Reshaping a minibinder against a bacterial PF04255 family protein

One arginine stands out on a largely hydrophobic, helical face of the target, a bacterial PF04255 family protein. It meets the starting design, an 86-residue minibinder, through both a salt bridge and hydrogen bonds. All structures and binding outcomes here are computed, not measured.

Target sequence: MEYISRLSSSPDVLLGKPVIKNTRITVELILERLGDGMSIEEILEATPNIKREDVLACISYSSDVVAKESLLAS

Starting binder: SSLRERARRIFDIFMKFAERWMPELAREYKRRLAEAEARGGDPAALRRIYRSLYQDVKEFLEEYGDGPAEGAEEFAKAALARLRAQ

A model of the two together, with the target as the first chain:
């Protein structure tokens, strides 16, 4: 919910992949860094021009995607 | 399709995060997922497990996401205890 204000998508940007607003940093990139075991502080150091709240927005968006899809996936 | 594939990748990432930072909790989630699959893979049961895992990881990151911190092990133990009580 709160993540909507920090993320955007557009068919003209990265084929419509969700990104952090006013950047080209995708939700997918942030998740990949989390999957590599990076802390939020490490992600912020490696990813200029984003804030902690942007990283948390990516996490919230991702949890909603998976929650909705699990209803359809089994 | 692509939404289902994306959801799977996101799940794998959340599980890898839990394996790294909350390994006992991650093992319990894996056991519960295997148990649900053995019982036929009921979508509602799987959804509850997925949502619980994502909430635990999200809360962990909100409180301890800046790196190793005092209290992180206690958070993981509390999350494990809540999961086992279900």
């Amino acid at each position: 919910m709160e993540y909507i204000s920090r993320l955007s998508s557009s068919p003209d940007v990265l084929l419509g992949k969700p990104v952090i607003k006013n950047t080209r940093i995708t939700v997918e990139l942030i998740l990949e860094r989390l999957g590599d075991g990076m802390s939020i502080e490490e992600i912020l150091e490696a990813t200029p021009n984003i804030k902690r709240e942007d990283v948390l927005a990516c996490i919230s968006y991702s949890s909603d995607v998976v929650a909705k899809e699990s209803l359809l996936a089994s | 399709s692509s939404l289902r594939e994306r959801a799977r990748r996101i799940f794998d990432i959340f599980m890898k995060f839990a394996e790294r930072w909350m390994p006992e909790l991650a093992r319990e989630y894996k056991r519960r997922l295997a148990e649900a699959e053995a019982r036929g893979g009921d979508p509602a049961a799987l959804r509850r497990i997925y949502r619980s895992l994502y909430q635990d990881v999200k809360e962990f990151l909100e409180e301890y996401g800046d790196g190793p911190a005092e209290g992180a092990e206690e958070f993981a133990k509390a999350a494990l205890a809540r999961l086992r009580a279900q």

That arginine, target R52, faces the end of binder helix 3 and the following loop, while helix 1 lies across target L31, L34, V65 and V66. Each step is compared with the parent, the best design so far.

1. Is the I13->A/W21->L/Y54->P variant predicted to lose affinity for the target? Yes, and the parent stays. In the parent, binder I13 meets target L31 and L34, binder W21 grazes target G37, and binder Y54 covers target S63 and V66. The variant cannot be placed reliably. Lost hydrophobic bulk or a proline inside helix 3 could be responsible.

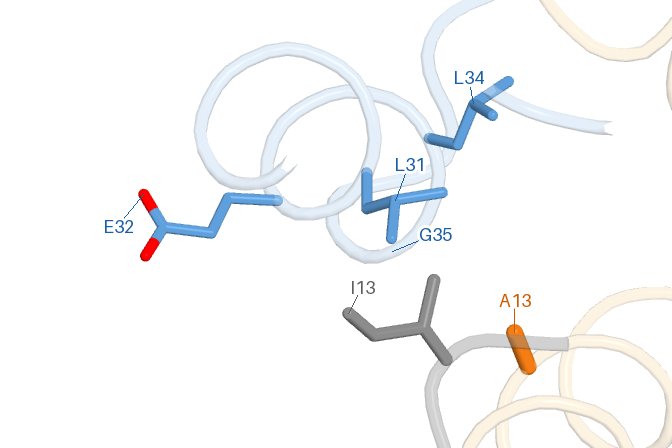
I13->A, overlaid on the parent's pose near target L31 and L34, with the old side chain gray, the new one orange and target residues blue. The close-ups each come from a single predicted structure, whose polar contacts are dashed; the text counts only contacts that most of the models share.

2. Is predicted binding diminished in the D66->Q variant? No, it is about the same, and the parent is kept. This loop position gives up its salt bridge to target R52, and glutamine only brushes target E41. The charge pair therefore seems to bring little net benefit.

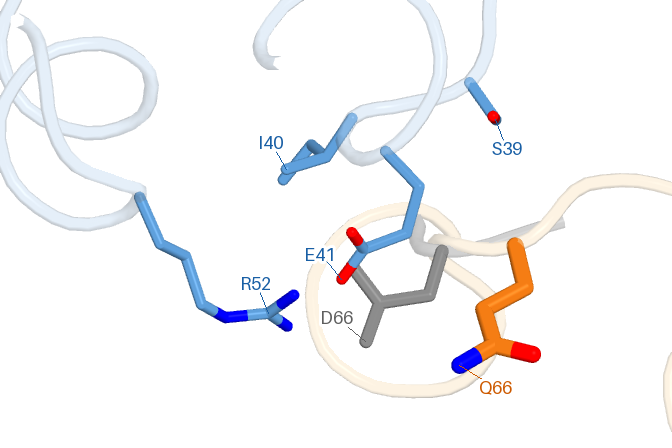
D66->Q beside target E41 and R52.

3. If you try I10->Y/I13->L, what outcome for binding do you anticipate? A large predicted improvement, making this the new parent. On helix 1, Y10 keeps isoleucine's contacts with target L31, S62 and V65, and exchanges V66 for V27, E28 and Y61. Binder L13 stays on target L31 and trades L34 for E32. The aromatic ring plausibly fills space that isoleucine leaves open, though the two substitutions share the credit.

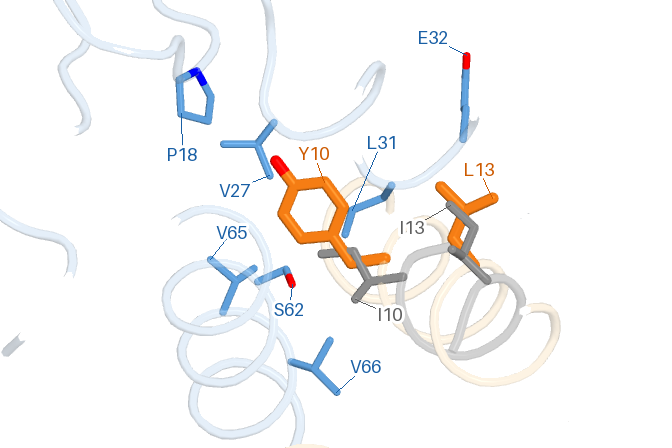
I10->Y/I13->L among target V27, L31, E32, S62 and V65.

4. Does the A7->G variant lose modelled affinity? Yes, a great deal, so alanine stays. In helix 1, A7 nestles against target V65, V66 and E69, whereas glycine hardly reaches the surface. Removing the methyl group probably leaves a gap and also makes the helix less stable.

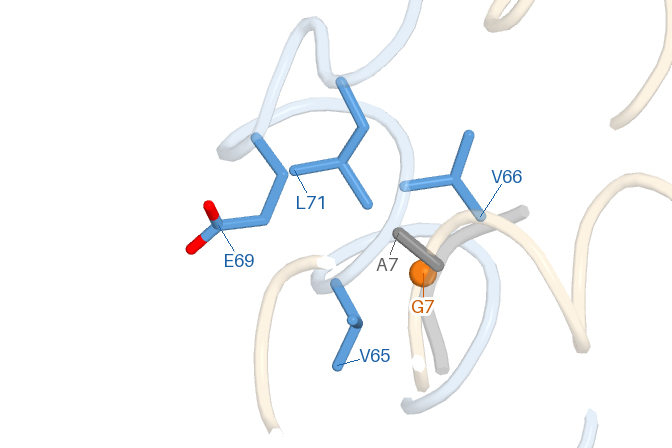
A7->G facing target V65, V66 and E69.

5. Is computed binding diminished in the Y54->W variant? Yes, and the substitution is dropped. In this parent, Y54 of helix 3 rests on target S63. Tryptophan adds target V66, but binder E62 leaves target L56. The larger ring may be awkward to accommodate despite its added contact.

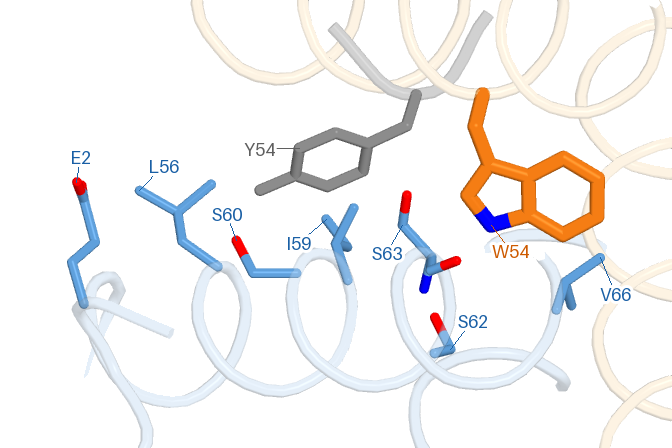
Y54->W near target L56, S63 and V66.

6. What do you anticipate for binding with R4->W? A predicted decline, so arginine remains. Early in helix 1, either side chain only skims the region around target E69, and binder Y50 loses target V66 in the variant. Tryptophan gains no real packing, but these contacts do not clearly explain the decline.

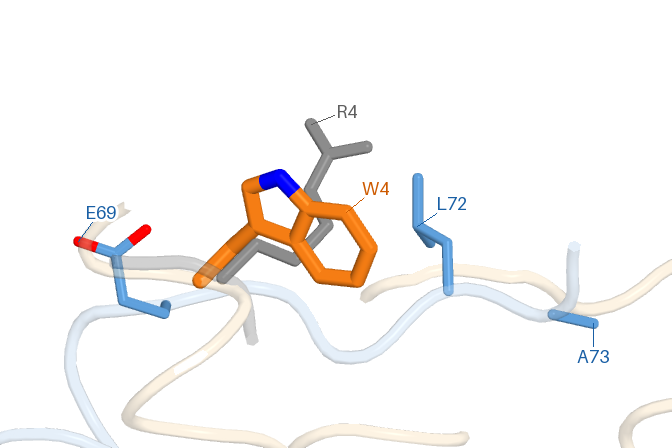
R4->W near target E69, L72 and A73.

7. Is the Y10->L/R20->Q/R47->F variant expected to lose affinity? Yes, heavily, and the parent stands. Before the change, binder Y10 spans the patch around target L31 and Y61, while binder R20 and R47 touch target G37 and A67, respectively. No trustworthy arrangement emerges afterward. Losing the tyrosine ring is a plausible cause, but it is not tested alone.

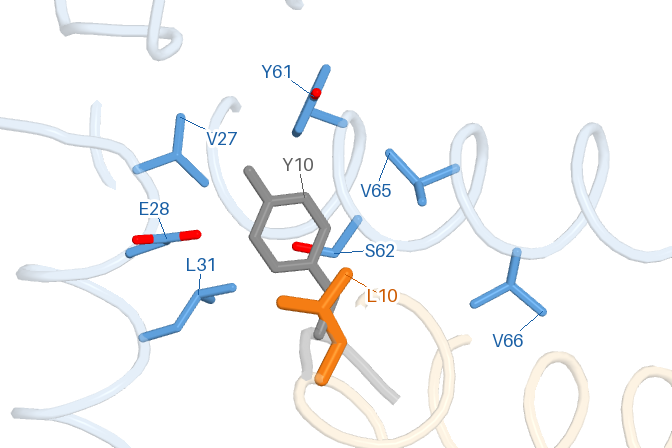
Y10->L among target V27, L31, Y61 and V65.

8. Is modelled binding diminished in the L61->A variant? Yes, so leucine is retained. From helix 3, L61 reaches a hydrophobic cluster of target L34, I40 and I59. Alanine makes only glancing contact, and is presumably too short to shield that cluster from water.

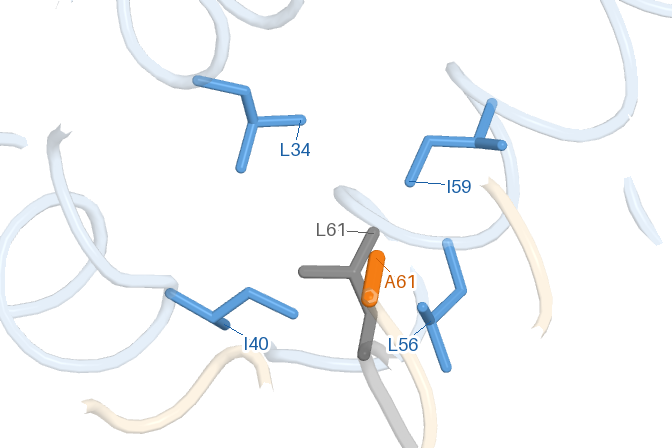
L61->A opposite target L34, I40 and I59.

9. If you try F11->N/E62->M, what should happen to binding? A large predicted decline, and neither is kept. Binder F11 covers target V66 and binder E62 leans on target L56, and both contacts fade after substitution. A small polar asparagine is probably a poor partner for valine, although methionine may share the blame.

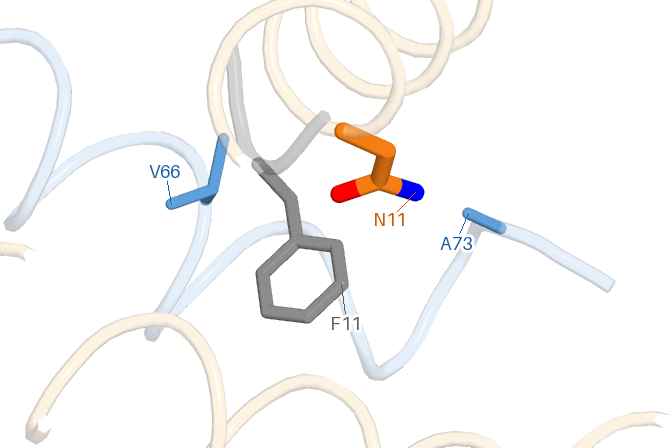
F11->N beside target V66 and A73.

10. Does the Y50->W variant lose predicted affinity? No, affinity is roughly preserved, and the parent is unchanged. Either ring at this helix 3 position lies against target V66, so the extra bulk apparently adds nothing useful.

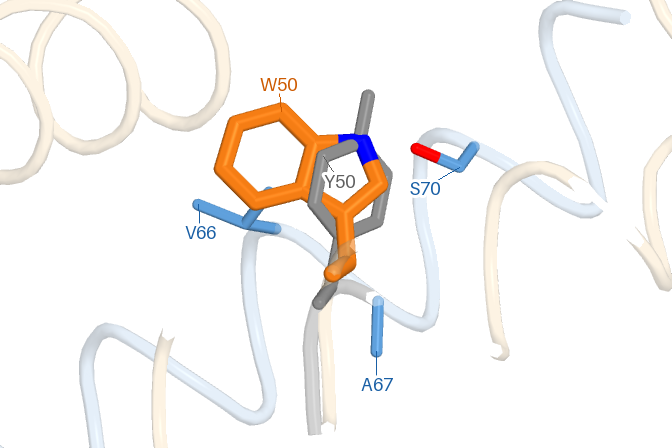
Y50->W near target V66, A67 and S70.

11. Is expected binding diminished in the R20->M/G65->S variant? Yes, and both are set aside. Binder M20 touches target G37 as arginine does. In the loop, S65 keeps glycine's backbone hydrogen bond to target I40, adds packing there and bonds to the backbone of target E41, while binder E62 loses target L56. The loop may prefer glycine's flexibility, but the contacts leave the cause unsettled.

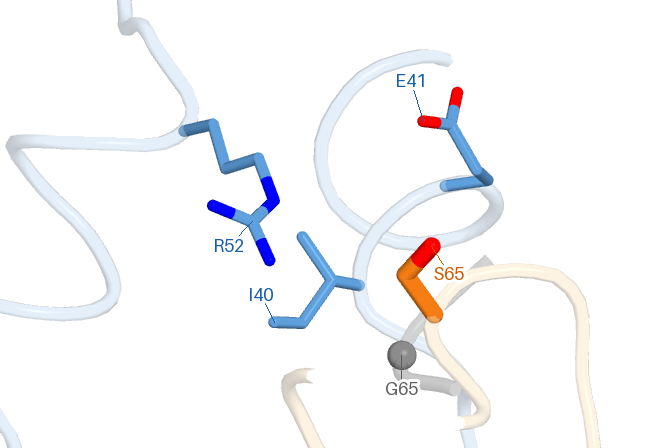
G65->S alongside target I40, E41 and R52.

12. What outcome for binding do you anticipate from R6->K? A computed decline, so R6 stays. This helix 1 arginine lies against target P18, whereas lysine hydrogen-bonds to target Y61 instead. Since the charge is conserved, arginine's reach and flat end group seem to be what matter.

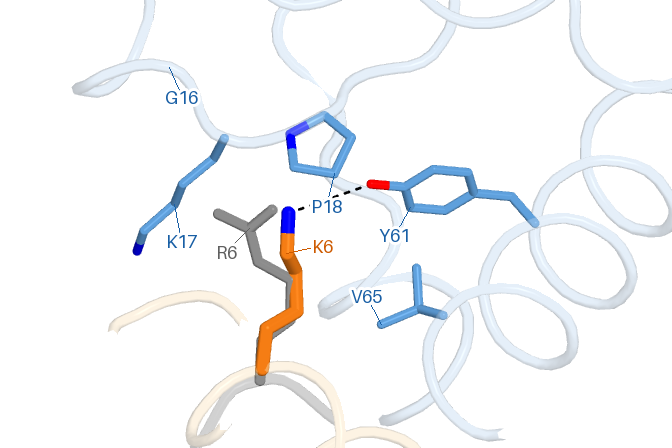
R6->K near target G16, P18 and Y61.

13. Does the Y10->S/Y54->H variant lose computed affinity? Yes, by a wide margin, and the parent holds. Binder S10 retains only faint contact with the patch that tyrosine fills around target L31 and S62. Binder H54 keeps target S63 and adds V66. The contacts point toward position 10 as the main cost, without clearing histidine.

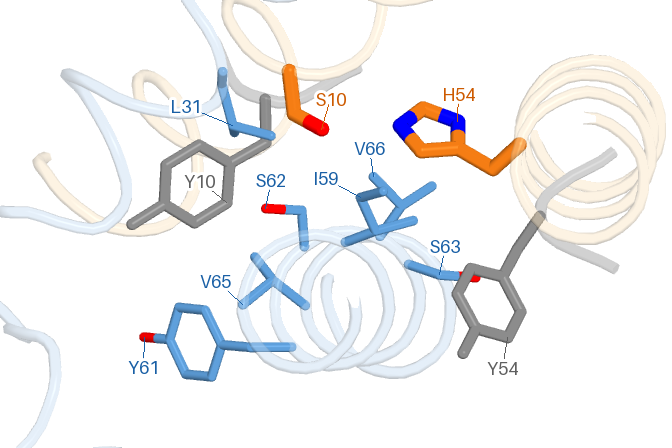
Y10->S/Y54->H with target L31, Y61, S62, S63 and V66.

14. Is predicted binding diminished in the F17->W variant? Yes, so it is not carried forward. On helix 1, tryptophan keeps phenylalanine's contact with target L34 and adds G35, but binder L61 loses its hold on target L34. The bigger ring may crowd out a useful neighbor.

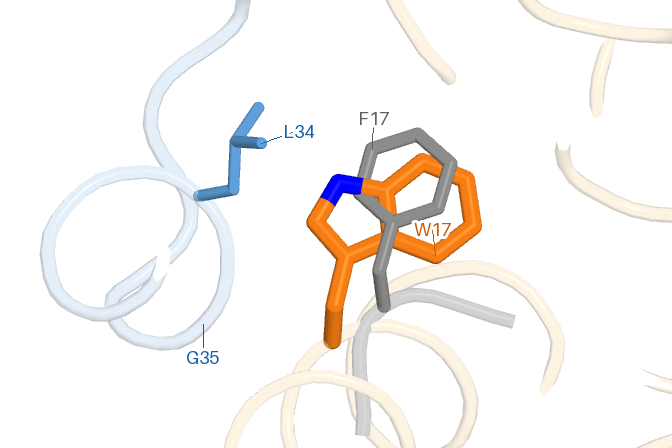
F17->W against target L34 and G35.

15. If you try Y50->E/D66->M, how should binding respond? With a steep predicted decline, leaving the parent in place. Binder position 50 trades packing against target V66 for a hydrogen bond to target S70, and binder M66 cannot form the salt bridge with target R52. Step 2 tolerates losing that bridge, so suspicion falls more on the glutamate, though it is not isolated.

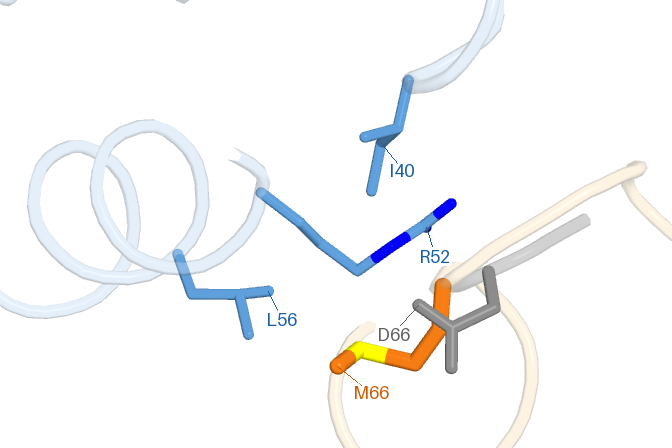
D66->M near target I40, R52 and L56, with the parent overlaid on the variant's pose.

16. Does the F14->L/K16->R/F17->I variant lose affinity? No, it is predicted to gain affinity and becomes the parent. Along helix 1, position 14 moves from target I59 to S62 and S63. Binder R16 keeps lysine's salt bridge to target D36 but not its contact with G35, and binder I17 reaches target L31 as well as L34. Binder W21 also gains a hydrogen bond to the backbone of target L34. Slimmer side chains may seat the helix better, but the gain belongs to the whole set.

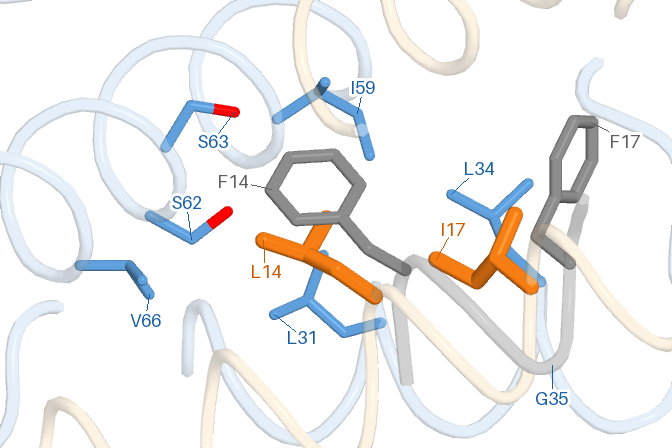
F14->L/F17->I among target L31, L34, I59, S62 and S63.

17. Is modelled binding diminished in the Y54->V variant? No, it is enhanced, and valine is kept. It touches target S63 and V66, as tyrosine does in this parent. Elsewhere, binder R6 gains a hydrogen bond to the backbone of target G16, and binder Y10 and K58 reach target E28 and S60, respectively. Binder E62 leaves target L56, so that loss alone is unlikely to explain steps 5 and 11. A compact side chain may let both helices settle more closely.

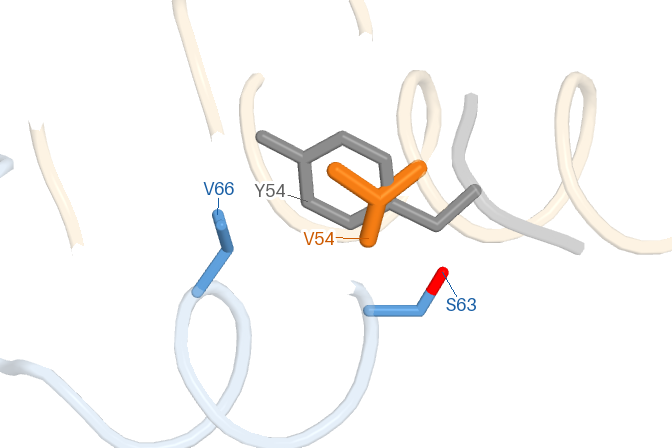
Y54->V against target S63 and V66.

The best design carries I10->Y/I13->L/F14->L/K16->R/F17->I/Y54->V and is predicted to bind far better than the start, with a confidently modelled interface.

Its sequence: SSLRERARRYFDLLMRIAERWMPELAREYKRRLAEAEARGGDPAALRRIYRSLVQDVKEFLEEYGDGPAEGAEEFAKAALARLRAQ

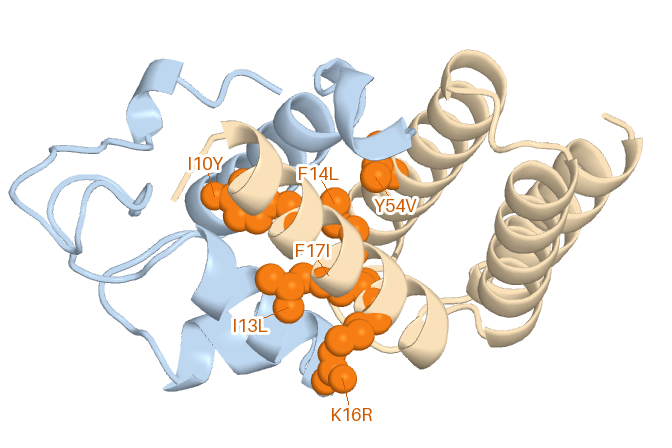
The whole final complex, with the target pale blue, the binder pale orange and side chains that differ from the start as orange spheres.

Against this target, the predictions favor a helix 1 with tyrosine at position 10, spanning target V27, L31, Y61 and V65. Around it they favor arginine at binder position 6 and alanine at 7. On the evidence of combined substitutions, they also favor phenylalanine at 11, aliphatic side chains at 13, 14 and 17, and a positive charge at 16 facing target D36. On helix 3, they favor an aromatic ring at 50, a compact valine at 54 and leucine at 61, reaching target L34 and I59.

The predictions disfavor cutting back the side chains at binder positions 7, 61 and probably 10, and placing tryptophan at 4, 17 or 54. Closely fitted hydrophobic packing appears to count for more than added bulk or the salt bridge to target R52.